Fitting a minibinder to Immunity protein 50

How can a small protein grip a surface whose charged and polar groups are already well served by water? This site on Immunity protein 50 from Pseudomonas mixes such groups with a few hydrophobic side chains, and a binder must compensate for the water it displaces. All structures and changes in binding described here are predictions, not measurements.

Target sequence: MKYWNDLDGSIFFNKLFSSSIEIGKIALFSIRIENDQHCIGMGFDIPEFPDNLPEKWKNKGYNMCRVGLTFDEIKDLKISNIPAHEVFTVNINKDSDYFTFEAVSDNASIKFNAKFISLKDPNVYINGPNDYYFK

Starting binder sequence: DIEQFGPLEPSIFKQLVALVARFLANGAKKFPKNSKMFLDLVRAVQNAKTPNEVLEKIDALVQDRSLSRRVRKRARRAFDDFQNHTRNFQ

Predicted structure:
């Protein structure tokens, strides 16, 4: 998988950006493991900001774009360190019947297989004083 | 109380229905004892004419106390995802 635009659930994402946005760096701020559902949810910022804003988002001073992922039918979850807030490099590879997810930072790694991936709709916000930025 | 939505562009509505139908169909595989129920719901959402009709069909499972918590959580996820997608196209 090369672009966020290629994931299931990307319909709204595709309307916010005039070009395809490569899967790469994320600033991870949330990971949720729903063990009784065999599901993982993630929330993160991406370095890109929408260039096709809907009218209700215009002229509000928004400067951050957050996105989410949900994964279903998880297998072989491995987490090294629990990140407070770190930038990860993400790779998502499709094998014949499943996806391999990998996020690696200087101090952490998150790896697992999932049968299904869905992109959660992006949202925009204004960074706070101590929010992390892509540098 | 289910939020009321206006009409969606037909191509967008079809895409959102396809997305939630796939998620619900995977629920049938995950919960074999409830497989028929999930597949009946897939048919119901595929036949729905409006976003609110889709949400109403899914909400019936969310509110069904005879279903296990795990099954109701699956329905809640489907509901929330479809609602959030719909809201973004209003």
């Amino acid at each position: 998988m090369k672009y966020w635009n290629d994931l299931d659930g990307s319909i709204f994402f595709n309307k916010l950006f005039s070009s395809s946005i490569e899967i790469g760096k994320i600033a991870l701020f949330s990971i949720r493991i729903e063990n009784d559902q065999h599901c993982i949810g993630m929330g993160f910022d991406i370095p890109e900001f929408p260039d096709n804003l809907p009218e209700k988002w215009k002229n509000k001073g928004y400067n951050m774009c957050r996105v989410g992922l949900t994964f279903d039918e998880i297998k072989d979850l491995k987490i090294s360190n629990i990140p407070a807030h770190e930038v990860f490099t993400v790779n998502i590879n499709k094998d014949s019947d499943y996806f391999t997810f990998e996020a690696v930072s200087d101090n952490a790694s998150i790896k697992f297989n999932a049968k299904f991936i869905s992109l959660k709709d992006p949202n925009v916000y204004i960074n706070g004083p101590n929010d992390y930025y892509f540098k | 109380d289910i939020e009321q939505f206006g009409p969606l562009e037909p191509s967008i509505f079809k895409q959102l229905v396809a997305l939630v139908a796939r998620f619900l169909a995977n629920g049938a595989k995950k919960f074999p004892k409830n497989s028929k129920m999930f597949l009946d719901l897939v048919r119901a959402v595929q036949n729905a004419k409006t976003p609110n009709e889709v949400l109403e069909k899914i909400d019936a499972l969310v509110q069904d106390r005879s279903l296990s918590r795990r099954v109701r959580k699956r329905a809640r996820r489907a509901f929330d995802d479809f609602q959030n997608h719909t809201r973004n196209f209003q």

The 90-residue binder meets the target with its first and fourth helices. Every mutation is in the binder, and each variant is made from, and compared with, the best design so far.

What happens when Arg74 to Ala is paired with Phe89 to Asp? In the fourth helix, Arg74 forms a salt bridge with target Asp72, and Phe89 rests against target Ile11, Phe12 and Lys15. Predicted affinity is about the same, and neither mutation is kept. Asp89 pairs with target Lys15 and binder Asn26 hydrogen-bonds to target Asp72, perhaps offsetting the lost contacts.

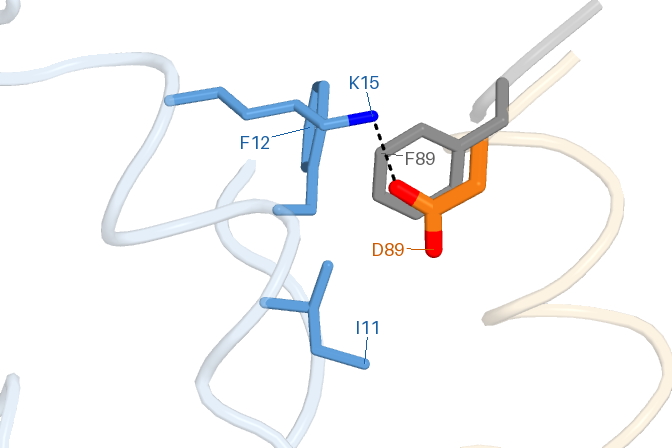
Phe89 to Asp, with the old side chain gray, the new one orange, and target Ile11, Phe12 and Lys15 blue. Dashes in these pictures mark polar contacts in a single prediction; some don't hold up in repeat predictions, and the text doesn't count them.

How does Lys73 to Ile fare? This fourth-helix lysine bridges to target Glu34 and Asp36 and touches Gln37. The modelled interaction holds steady, and the starting design stays. Isoleucine keeps only the Gln37 contact, suggesting that those salt bridges add little overall.

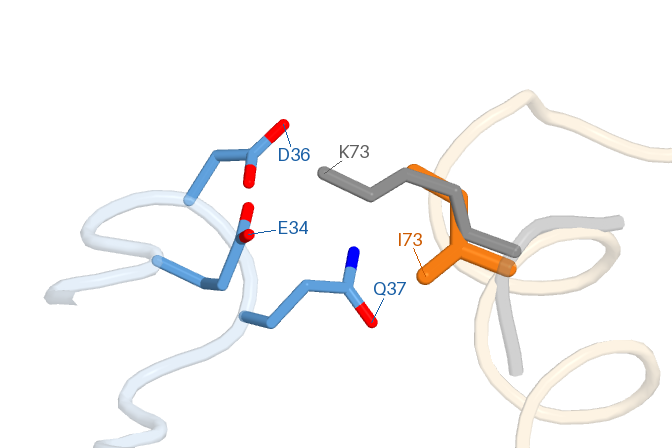
Lys73 to Ile beside target Glu34, Asp36 and Gln37.

What about Lys73 to Val with Arg77 to Glu? Lys73 has the same partners, while Arg77, a turn along, lies against target Cys39. Predicted affinity hardly moves, so both are dropped. Valine only grazes target Gln37 and glutamate finds no lasting partner, so neither original side chain seems essential in this design.

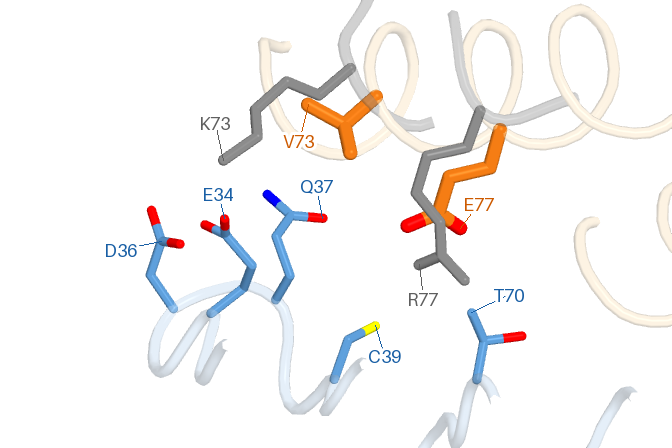
Lys73 to Val and Arg77 to Glu near target Glu34, Asp36, Gln37 and Cys39.

What follows from Lys73 to Arg with His85 to Arg? Lys73 pairs with its two acids, and fourth-helix His85 touches target Gly9 and hydrogen-bonds to Asp121. Predicted affinity rises sharply, and both mutations are carried forward. Arg85 forms a salt bridge with target Asp121 and hydrogen bonds to the backbone of Gly9 and Leu119, while Arg73 bridges to target Asp36. The Arg85 network is the likelier cause, though this variant cannot separate the two.

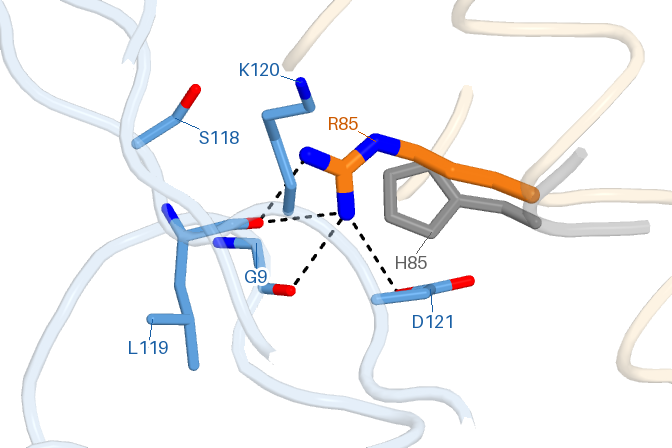
His85 to Arg among target Gly9, Leu119 and Asp121.

How do two loop mutations, Phe31 to Tyr and Gln90 to Ile, affect binding? Phe31 brushes target Asp36 and Gln37, while Gln90 has no regular partner. The variant is predicted to bind worse and is discarded. Ile90 stays unengaged, and Tyr31 hydrogen-bonds to target Gln37 as binder Arg74 loses its hold on that residue. Competition for Gln37 is one possible explanation.

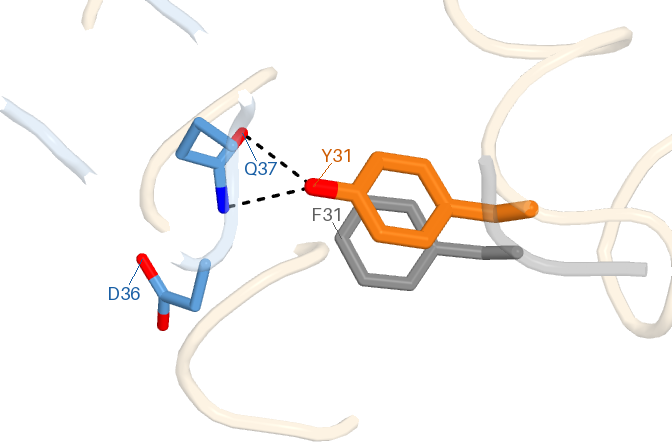
Phe31 to Tyr beside target Asp36 and Gln37.

What does Arg85 to Lys do, given that the arginine links target Gly9, Leu119 and Asp121? The modelled interaction gets weaker, so arginine stays. Lysine retains only the backbone bond to Leu119. Positive charge alone appears insufficient, probably because arginine's broad guanidinium group can span more acceptors.

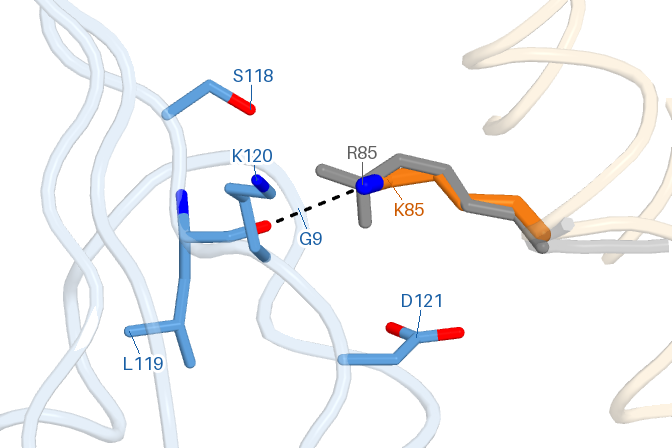
Arg85 to Lys among target Gly9, Leu119 and Asp121.

What comes of Lys29 to Ile with Arg77 to Pro? First-helix Lys29 now pairs with target Glu73, and Arg77 with target Glu34, though each also lies near a positive target residue. Predicted affinity falls steeply, and the pair is rejected. The binder cannot be placed reliably, so its new contacts are unknown. Proline lacks a backbone amide hydrogen and may disrupt the fourth helix, although the other mutation could contribute.

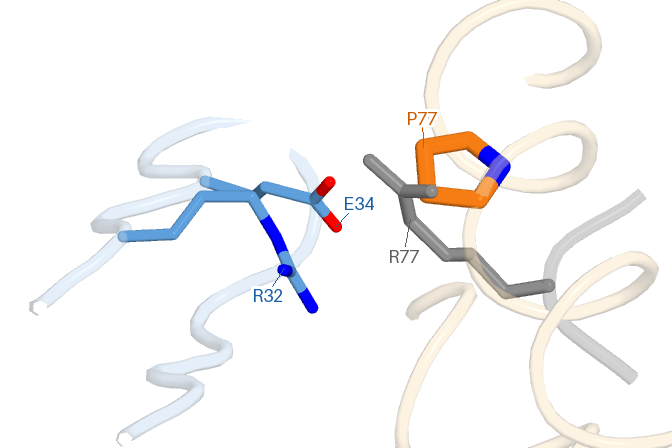
Arg77 to Pro, overlaid on the earlier design's pose, near target Arg32 and Glu34.

How does the first helix respond to Gln15 to Phe and Arg22 to Val? Gln15 touches target Ile11, while Arg22 bridges to target Asp8 and leans on Phe116. Predicted affinity decreases, and neither is retained. The replacements still touch Ile11 and Phe116, but the Asp8 bridge disappears, as does binder Arg74's bond to the target Gln37 backbone. These losses may outweigh the salt bridges gained elsewhere.

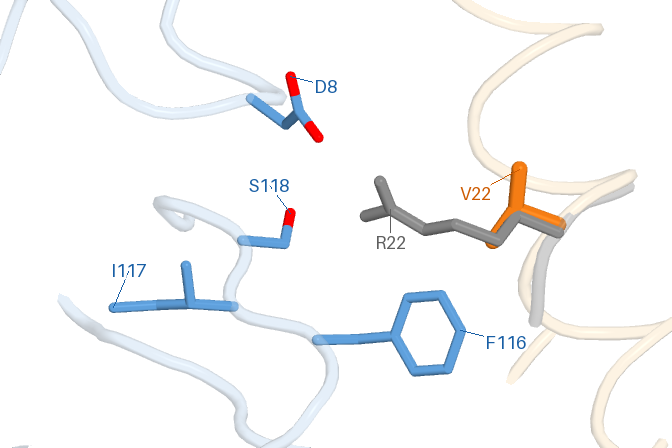
Arg22 to Val near target Asp8 and Phe116.

What is the effect of Asn26 to Arg? This first-helix asparagine hydrogen-bonds to target Asp72 and sits against Phe116. The modelled interaction gets stronger, making this the best design so far. Arginine lies against both residues and forms a salt bridge with Asp72, although binder Lys29 loses its bridge to target Glu73. A long, positively tipped side chain plausibly suits this meeting of aromatic ring and acid.

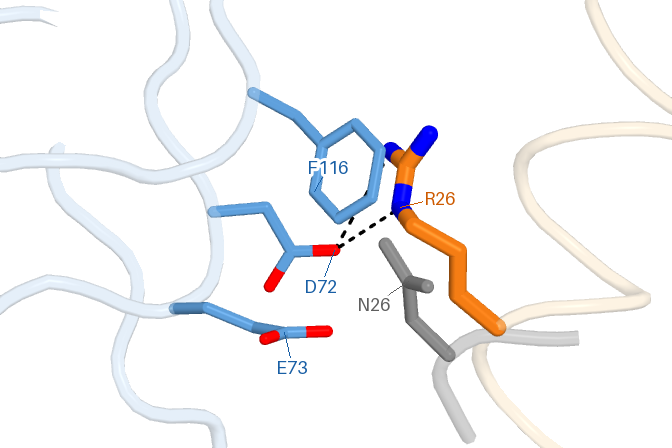
Asn26 to Arg beside target Asp72, Glu73 and Phe116.

And Lys30 to Arg, one turn along? The lysine hydrogen-bonds to target His38 and the backbone of Gln37. Predicted affinity is essentially unchanged, so lysine remains. Arginine instead bonds to the target Asp36 backbone and touches His38, while binder Arg70 loses its own bond to that backbone, apparently an even trade.

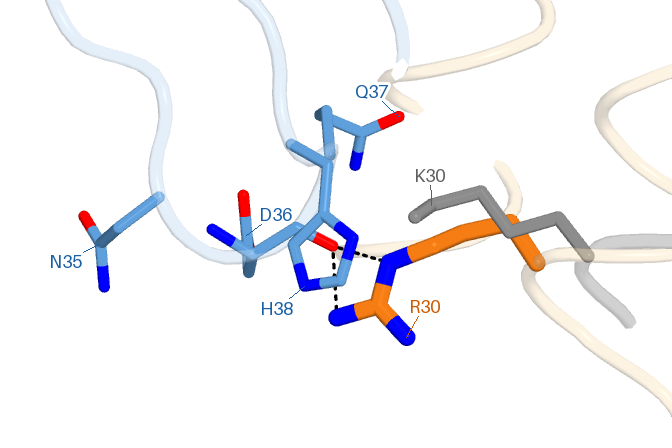
Lys30 to Arg beside target Asp36, Gln37 and His38.

What happens with Arg74 to Tyr, where the arginine bridges to target Asp72? Predicted affinity increases, and tyrosine is adopted. Its backbone hydrogen-bonds to target Gln37, binder Arg77 also engages Gln37, and binder Lys30 pairs with target Glu73. Meanwhile, binder Arg26 loses its Asp72 bridge. The benefit may come from rearranged neighbors, since no specific contact of the ring explains it.

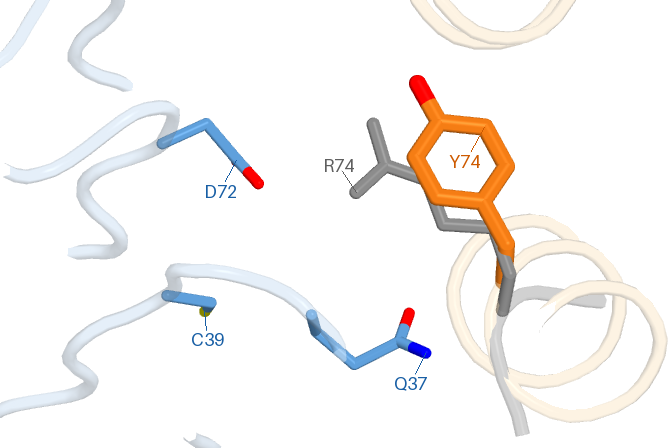
Arg74 to Tyr near target Gln37, Cys39 and Asp72.

How does Arg77 to Ile with Asn84 to Leu compare? Arg77 now contacts target Gln37 and Cys39 and bridges to Asp72, while Asn84, in the same helix, skims target Asp121. This variant is predicted to bind worse and is set aside. Ile77 only rests against Gln37, and Leu84 remains peripheral. Arg77 may matter more now that it has these polar partners, which would explain why an earlier design tolerates glutamate there.

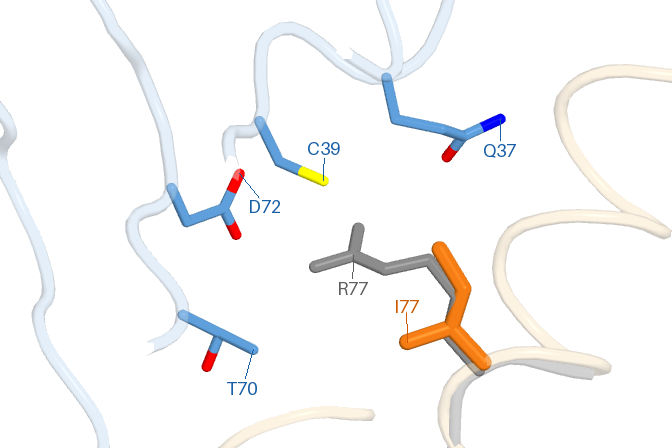
Arg77 to Ile near target Gln37, Cys39 and Asp72.

What about Lys30 to Gln with Arg77 to Lys? Lys30 engages target Gln37, His38 and Glu73, and Arg77 engages target Gln37, Cys39 and Asp72. Predicted affinity falls, so neither is kept. Both replacements still hydrogen-bond to Gln37, but Gln30 loses the other partners, and Lys77 pairs with target Glu34 instead of Asp72. Either mutation could be responsible.

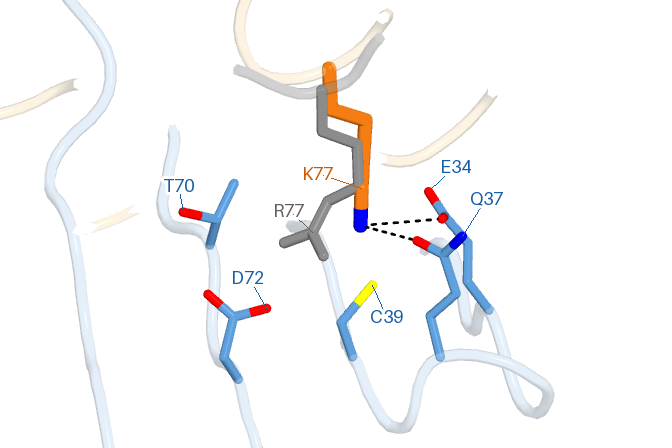
Arg77 to Lys near target Glu34, Gln37 and Asp72.

What does Arg87 to Gly change? This fourth-helix arginine scarcely reaches target Lys56. The modelled interaction is about as strong as before, and the mutation is left out. Glycine is similarly remote, consistent with a position at the margin of the interface.

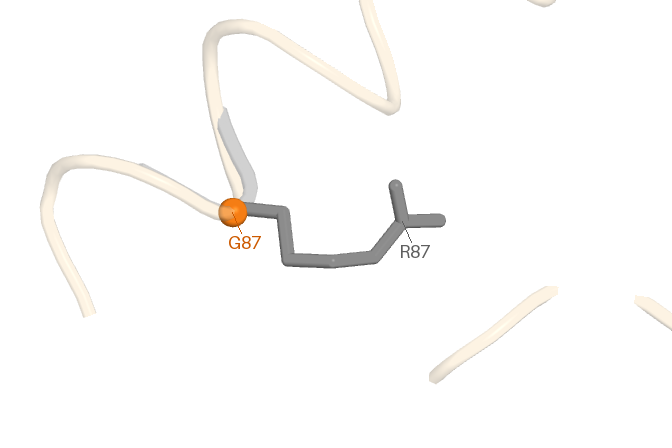
Arg87 to Gly, with no target residue near enough to draw.

What results from Arg85 to Asp with Phe89 to Gln? Arg85 contacts target Gly9, Ser118, Leu119 and Asp121, while Phe89 covers target Ile11 and Phe12. Predicted affinity decreases, and both are discarded. Asp85 has no stable partner, and Gln89 hydrogen-bonds to target Lys15. Losing the arginine network is a likely cause, though lost hydrophobic contact may add to it.

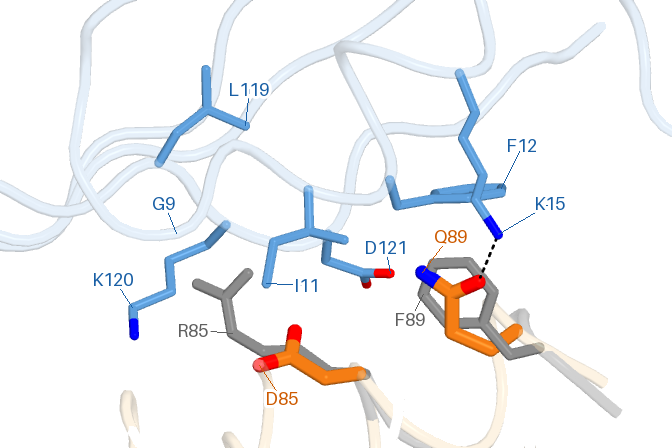
Arg85 to Asp and Phe89 to Gln near target Gly9, Phe12, Lys15 and Asp121.

How does Ile12 to Val with Arg87 to Gln fare? First-helix Ile12 lightly brushes target Ile11 and Lys15, as Arg87 does target Lys56. Predicted affinity stays level, and neither is adopted. Val12 and Gln87 also make only glancing contact, so there is probably little to gain or lose.

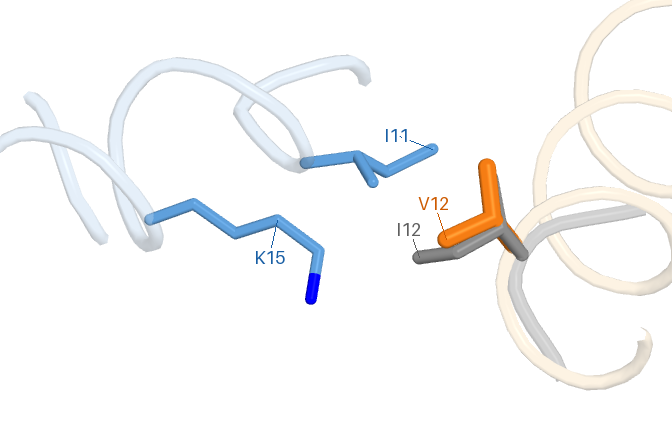
Ile12 to Val near target Ile11 and Lys15.

What happens on restoring a starting residue with Arg73 to Lys? The arginine now bridges to target Glu34 and Asp36. The variant is predicted to bind about equally well, and Arg73 stays. Lysine makes both bridges too, which supports His85 to Arg as the main source of the earlier joint gain.

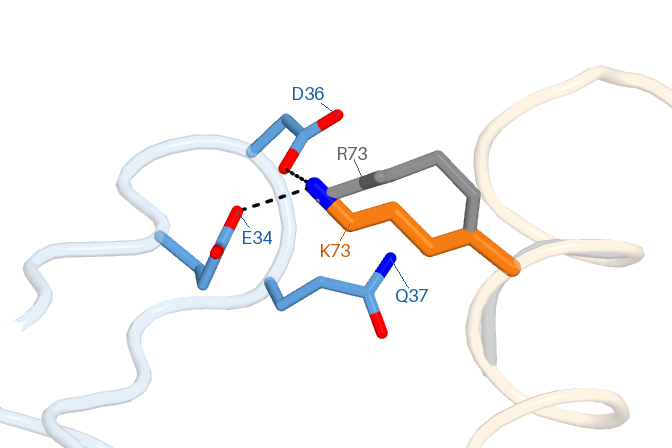
Arg73 to Lys beside target Glu34, Asp36 and Gln37.

What does Arg87 to Tyr do where the arginine just reaches target Lys56? Predicted affinity shows no clear change, so arginine remains. Tyrosine makes equally faint contact, suggesting that a ring finds little to engage here.

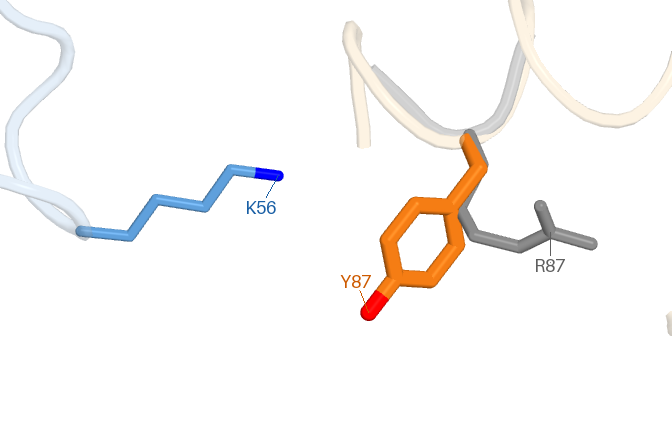
Arg87 to Tyr near target Lys56.

The best design overall carries Asn26 to Arg, Lys73 to Arg, Arg74 to Tyr and His85 to Arg. It is predicted to bind far better than the start, with a confidently modelled interface.

Final binder sequence: DIEQFGPLEPSIFKQLVALVARFLARGAKKFPKNSKMFLDLVRAVQNAKTPNEVLEKIDALVQDRSLSRRVRRYARRAFDDFQNRTRNFQ

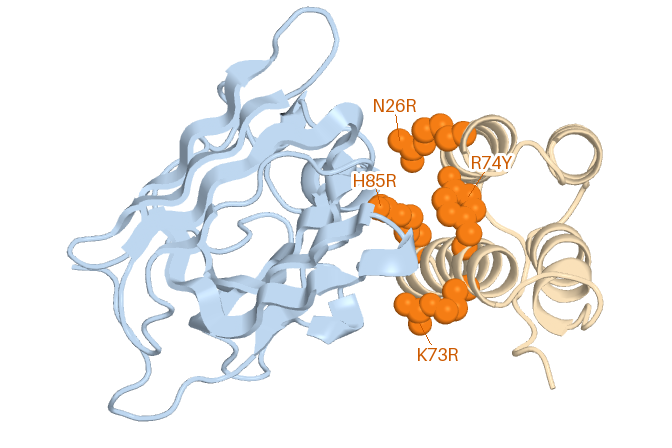
The final complex, with the target pale blue, the binder pale orange and side chains that differ from the start as orange spheres.

The predictions favor long, positive side chains placed where they can do more than supply charge. The clearest case is binder Arg85, which joins target Asp121 to nearby backbone groups. Arginine is also favored at binder position 26, against target Phe116, and tyrosine at 74, beside target Gln37. Paired mutations suggest, less firmly, keeping binder Arg22, Lys30 and Arg77 opposite target Asp8, Glu73 and Asp72, respectively.

Binder Phe89 covers the hydrophobic patch at target Ile11 and Phe12, though its contribution is never isolated, and binder positions 73 and 87 tolerate varied side chains. The predictions argue against lysine or an acid at 85 and, more tentatively, against proline within the fourth helix or nonpolar replacements for the salt-bridging arginines at 22 and 77.